# Fitting a nanobody to ribosome-binding factor A

Acidic and greasy side chains lie close together at this site on ribosome-binding factor A from Polyangiaceae. A binder has to cover the nonpolar surface without stranding the neighbouring carboxylates, which are costly to strip of water. All structures and binding effects here were predicted from computer models, not measured.

Target sequence: MGKDRSRSRAGARSGVDADSLFGGTAARKAQRKERQLCRQVQEAVSDALAALRDDVLQDVWVMDVEPAPDASRLAVIVRGGPSSPPDEVVARLERVAGYVRSEVAAAITRKRAPTLTFQVLPPEVAP

Starting nanobody: QVQLQESGGGLVQAGGSLRLSCAASGNISSIGSMGWYRQAPGKEREFVAAILRSGSTYYADSVKGRFTISRDNAKNTVYLQMNSLKPEDTAVYYCASISTGYWGQGTQVTVSS

Residues are numbered sequentially along each chain, not by an antibody scheme. The target's strands presented acidic D64 and E66 alongside nonpolar W61, M63, I77 and L121, with E34 and R35 on a nearby helix. Every replacement was made in the nanobody, and each design was compared with the parent sequence, meaning the best so far.

## S33->E, L52->F, R53->K and S54->T

In CDR1, S33 hydrogen-bonded to target E66. In CDR2, L52 lay against target I77, R53 formed a salt bridge with D64 and a hydrogen bond to the V65 backbone, and S54 had no lasting contact. Against the target, these replacements made for a far worse predicted binder. No reliable pose emerged, perhaps because the new glutamate repelled E66 and lysine could not reproduce arginine's hydrogen bonds.

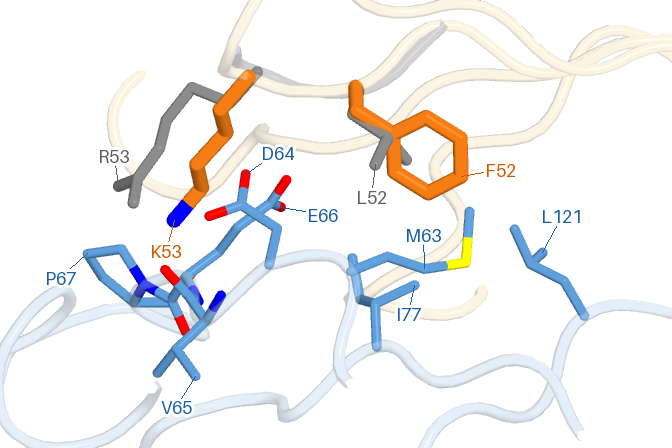
L52->F and R53->K overlaid on the parent's pose near target D64, E66 and I77, with old side chains gray, new ones orange and target residues blue. Each close-up shows one of several predicted models, with close polar atoms joined by dashes; a bond that most other predictions lack is treated as absent in the text.

## G32->R, L52->P and S54->A

G32 grazed target E66, L52 met I77, and S54 was free. This variant was expected to bind much more weakly than the parent sequence. It could not be placed with confidence. Proline lacks a backbone NH and may have distorted CDR2.

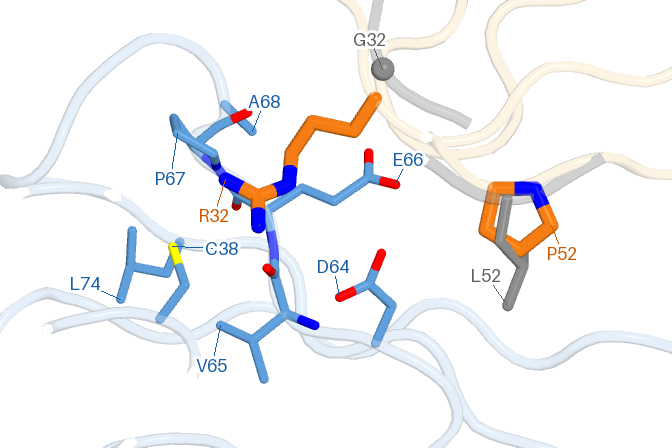
G32->R and L52->P overlaid on the parent's pose near target D64, E66 and P67.

## S99->A

S99 in CDR3 rested against target E66 without a hydrogen bond. The predicted effect of S99->A was stronger binding. Alanine kept the contact, and neighbouring I98 gained one with target I77. Removing a hydroxyl that had no partner on the target plausibly made burial cheaper. This design became the parent sequence.

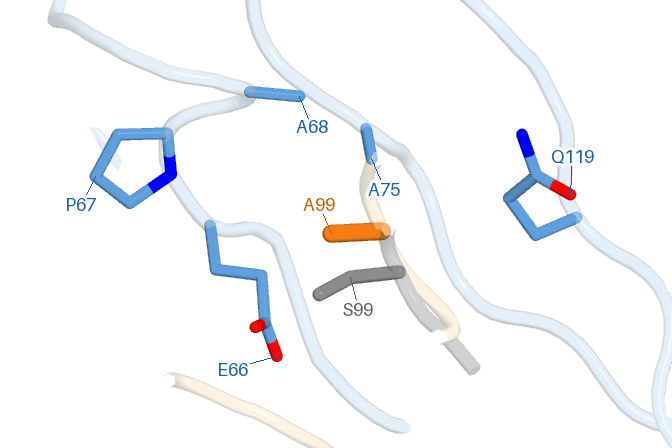
S99->A beside target E66, A75 and Q119.

## G32->T, Y59->I, I98->F and T100->L

G32 and Y59 brushed target E66 and E124, respectively. I98 sat on target I77 and L121, and T100 on A68. The replacements severely compromised predicted affinity, leaving no dependable pose. The larger CDR3 side chains may have crowded the interface.

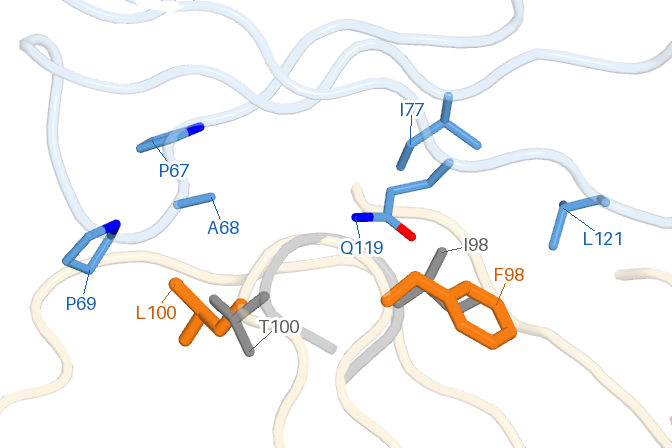
I98->F and T100->L overlaid on the parent's pose near target A68, I77 and L121.

## G32->D, S33->Y, L52->M and Y58->F

G32 and S33 faced target E66. L52 now leaned on target M63, and Y58 on M63 and R79. This set made for a much poorer binder in the model, with no settled orientation. Aspartate may have repelled E66, while tyrosine was probably too long to supply serine's short hydrogen bond.

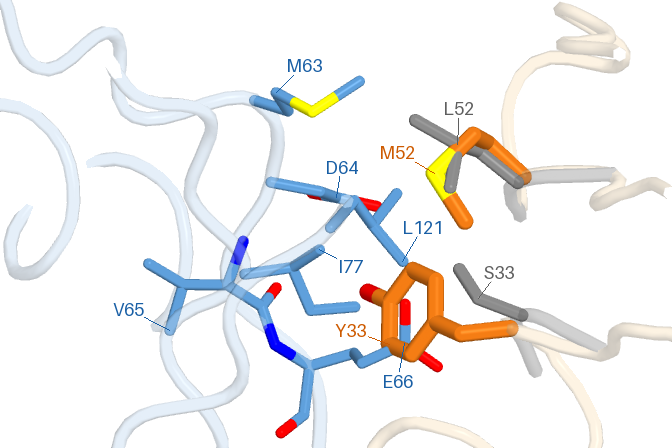
S33->Y and L52->M overlaid on the parent's pose near target M63 and E66.

## S29->G, L52->I and R53->Y

S29 skimmed target Q31, and L52 touched M63. R53 paired with target E34 and D64 and also engaged V65 and E66. The variant was expected to bind more weakly than the parent sequence. The pose shifted: G29 was free, I52 met target D64, and Y53 made a backbone hydrogen bond with D64. Losing the salt bridges was a plausible cause, though it was not tested alone.

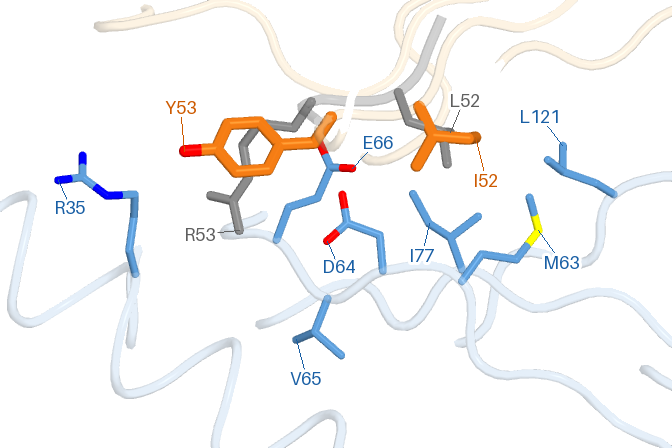
R53->Y and L52->I near target R35, M63 and D64.

## G32->K

G32 made only glancing contact with target E66. The computed effect of G32->K was weaker binding. Lysine lay along target E66 and P67 but formed no salt bridge, and binder I98 lost target L121. Bringing a charge near an acid apparently did not pay without actual pairing.

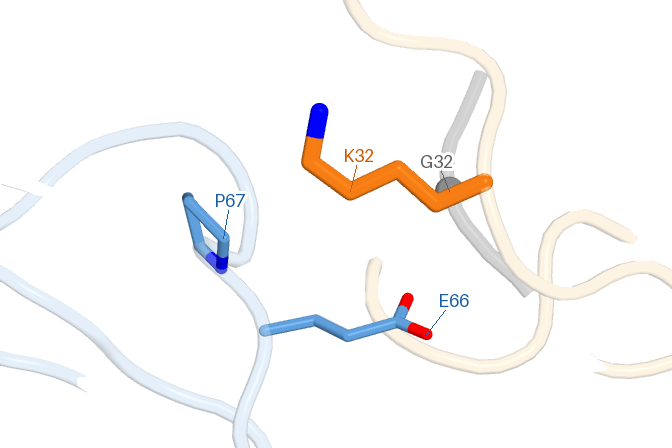
G32->K beside target E66 and P67.

## A99->M

A99 sat against target E66. Replacing it with methionine sharply reduced predicted affinity, and no credible pose remained. As the only change, it suggested that this position had little spare room, and that alanine had suited it by being small as well as nonpolar.

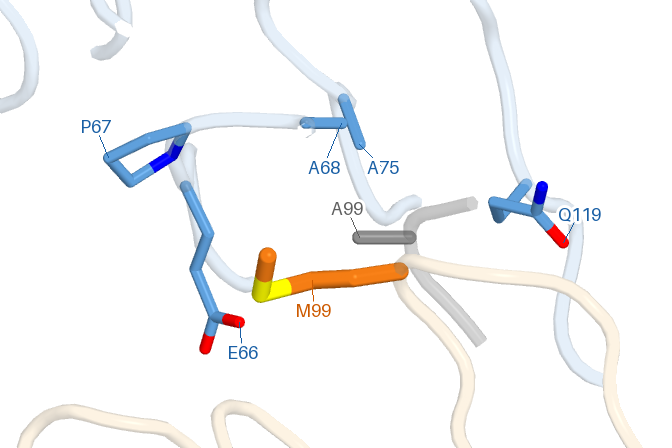
A99->M overlaid on the parent's pose near target E66, A75 and Q119.

## G32->Y, L52->I, S56->I and Y58->L

G32 grazed target E66, L52 touched M63, S56 had no steady partner, and Y58 covered M63 and R79. Together, these replacements made for a better predicted binder.

Y32 lay across target E66 and P67, I52 kept M63, I56 reached W61 and M63, and L58 added L121 to the tyrosine's contacts. Binder S30 gained target P69, and R53 moved its packing from E66 to D64. Broader nonpolar coverage probably helped, although no single replacement could be credited. All four passed into the new parent sequence.

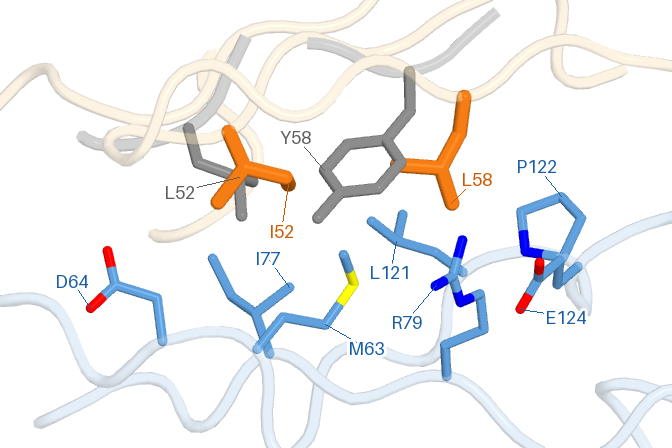
Y58->L and L52->I near target M63, R79 and L121.

## Y32->W, I52->V and R53->Y

Y32 covered target E66 and P67, and I52 met M63. R53 bonded to target D64 and V65 but lay near the like charge of R35. This variant was expected to bind far more weakly than the parent sequence. W32 and V52 kept their predecessors' contacts, Y53 packed against and hydrogen-bonded to target R35, and binder S30 lost P69. Relieving the repulsion seemingly did not make up for giving up D64 and V65.

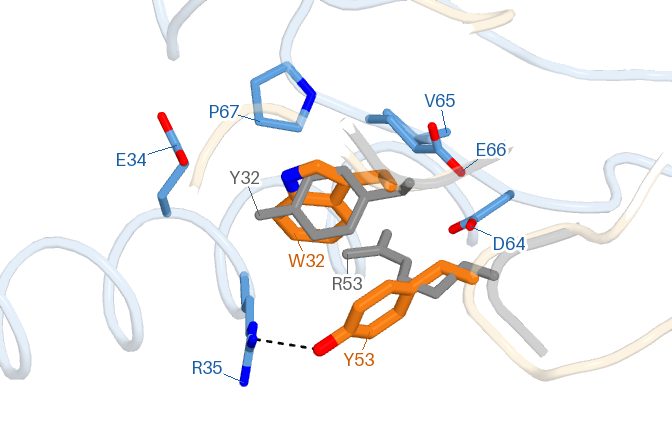
R53->Y and Y32->W near target R35, D64, E66 and P67.

## S30->Y, S33->P, I56->S and I98->S

S30 touched target P69, and S33 bonded to E66. I56 covered target W61 and M63, while I98 spanned I77, Q119 and L121. The predicted effect of these replacements was much weaker binding, and the model found no convincing arrangement. Proline could not donate serine's hydrogen bonds, and the new serines probably left greasy surface uncovered.

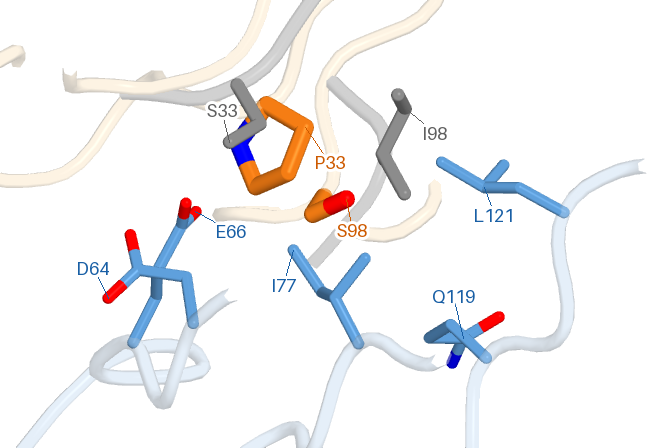
S33->P and I98->S overlaid on the parent's pose near target E66, I77 and L121.

## S30->M, Y32->M, R53->H and A99->W

S30 met target P69, Y32 and A99 both touched E66, and R53 paired with D64. These replacements greatly lowered predicted affinity and left the pose uncertain. Tryptophan presumably overfilled position 99, while histidine, short and mostly neutral, was an unlikely substitute in a salt bridge.

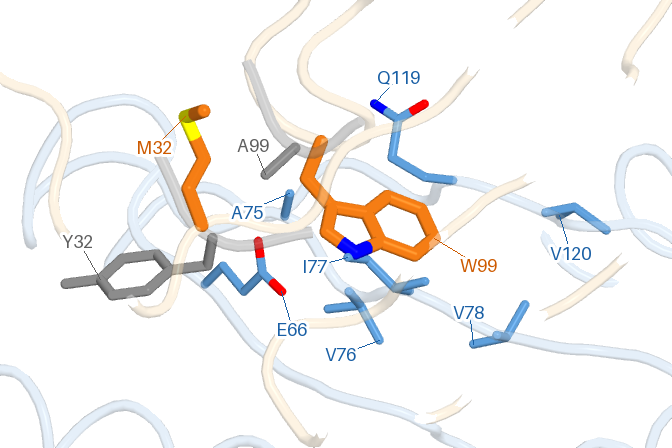
A99->W and Y32->M overlaid on the parent's pose near target E66, A75 and I77.

## S29->D, I31->S and G101->N

None of these residues had a steady contact with the target. Replacing them made for a better binder in the model. D29 and S31 stayed free, N101 just reached target Q119, and the contacts of S30 with target P69 and of I56 with M63 disappeared. The contacts did not explain the gain. This design became the parent sequence.

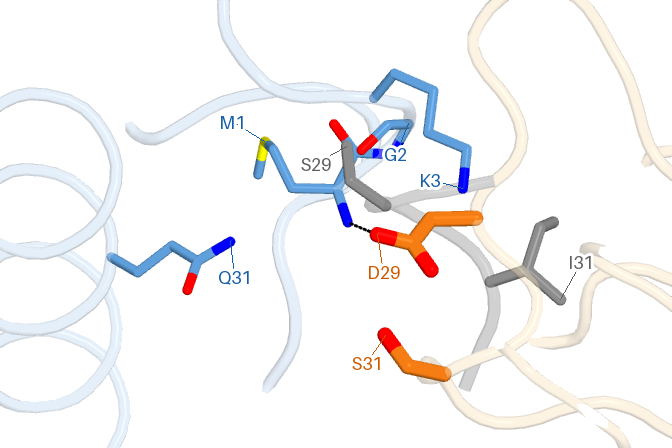
S29->D and I31->S with target M1, G2, K3 and Q31.

## D29->S, Y32->G, I52->L and N101->G

Each replacement restored a starting residue. D29 was free, while Y32 covered target E66 and P67 and now hydrogen-bonded to E34. I52 brushed target M63, D64 and L121, and N101 brushed Q119. The variant was expected to bind much more weakly than the parent sequence.

S29 and G101 were free, G32 only grazed target E66, and L52 rested on M63. Binder I56 lost target W61 and L58 lost M63, though R53 drew away from R35. Losing the tyrosine ring and some CDR2 packing probably contributed.

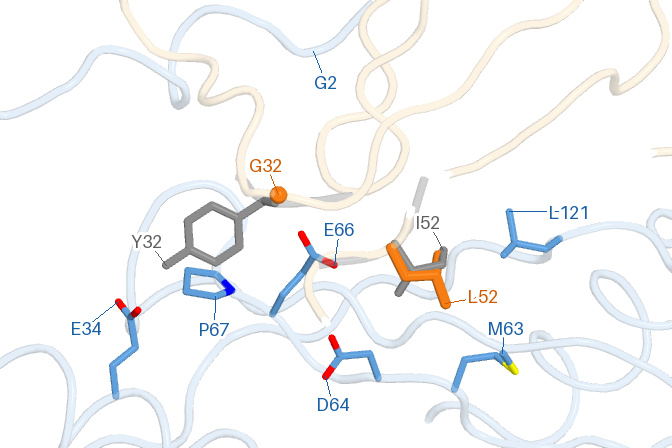
Y32->G and I52->L near target E34, M63, E66 and P67.

## D29->N, L58->Y and A99->N

D29 had no regular partner, L58 lay on target M63 and R79, and A99 touched E66. The modelled effect of these replacements was far weaker binding, with no trustworthy pose. Tyrosine had been accommodated at position 58 before, so suspicion fell mainly on the larger, polar asparagine at 99.

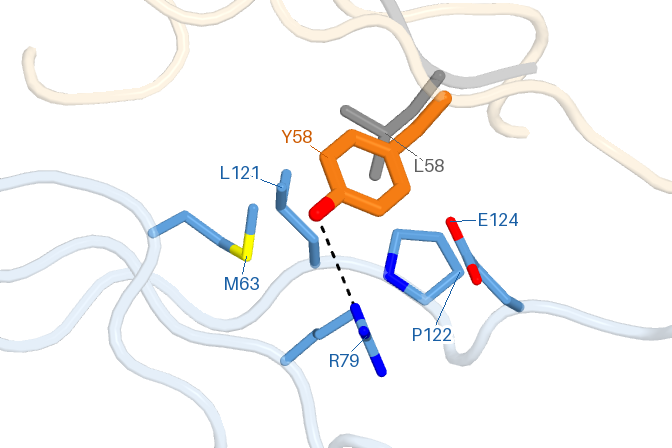
L58->Y near target M63, R79 and L121.

## Y32->N, I56->L and I98->R

Y32 engaged target E34, E66 and P67, I56 touched W61, and I98 spanned I77, Q119 and L121. The replacements badly compromised predicted affinity, and no pose was well supported. Arginine may have brought an unpaired charge onto nonpolar surface, while asparagine offered less cover than a ring.

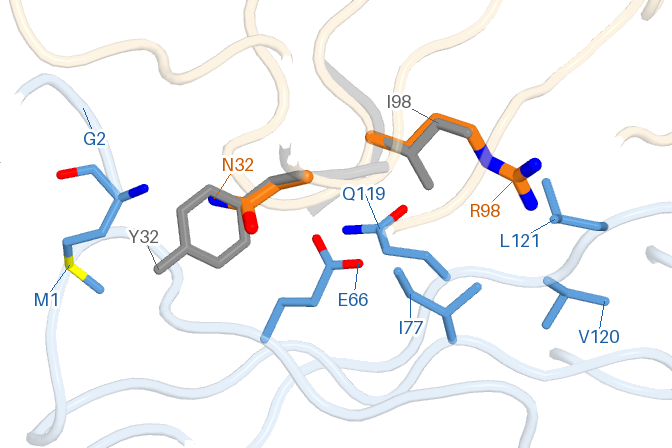
I98->R and Y32->N overlaid on the parent's pose near target E66, I77 and L121.

## S33->Y, I52->V, T57->D and Y59->Q

S33 bonded to target E66, I52 lightly touched M63, D64 and L121, and T57 and Y59 had no lasting contacts. This set made for a far worse predicted binder that could not be reliably positioned. Disrupting the bonds to E66 was a plausible reason: every design that replaced S33 fared badly, though always with other changes.

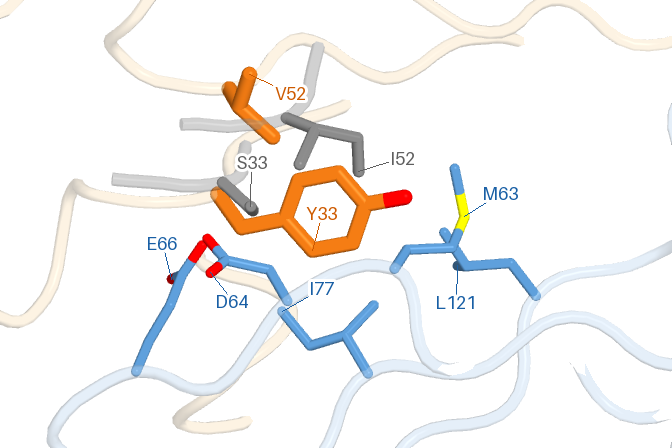
S33->Y and I52->V overlaid on the parent's pose near target M63, D64 and E66.

## What this target wants from a binder

The best design carried S29->D, I31->S, G32->Y, L52->I, S56->I, Y58->L, S99->A and G101->N. Its interface was modelled with confidence, and it was predicted to bind far better than the starting nanobody.

Final sequence: QVQLQESGGGLVQAGGSLRLSCAASGNIDSSYSMGWYRQAPGKEREFVAAIIRSGITLYADSVKGRFTISRDNAKNTVYLQMNSLKPEDTAVYYCASIATNYWGQGTQVTVSS

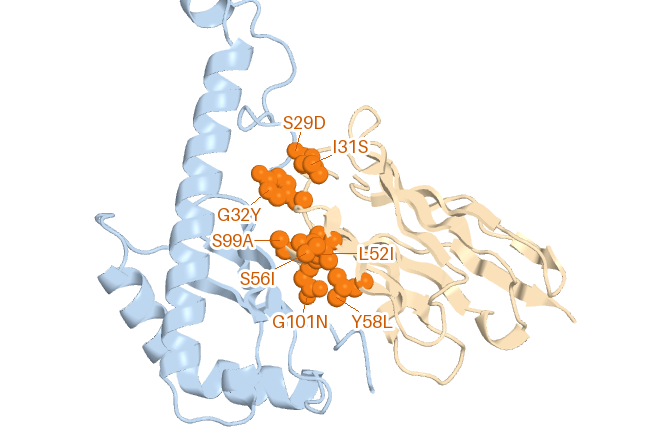
The final complex, with the target pale blue, the binder pale orange and side chains that differ from the start as orange spheres.

The predictions favored specific partners for the target's acids. Binder S33 supplied short hydrogen bonds to E66, and R53 paired with E34 and D64 while bonding to the V65 backbone. Tyrosine at 32 covered target E66 and P67 and hydrogen-bonded to E34.

Around this polar core, they favored aliphatic side chains: I56 on target W61, L58 on M63 and R79, and I98 across I77, Q119 and L121. Binder F47 on target P122 and T100 on A68 completed the interface. The clearest preference was for small, nonpolar alanine at 99, where replacements were tested alone. Most others rested on combined changes.

The models argued against bulk at binder position 99, lysine at 32, polar or charged residues at 98, and giving up S33 or R53.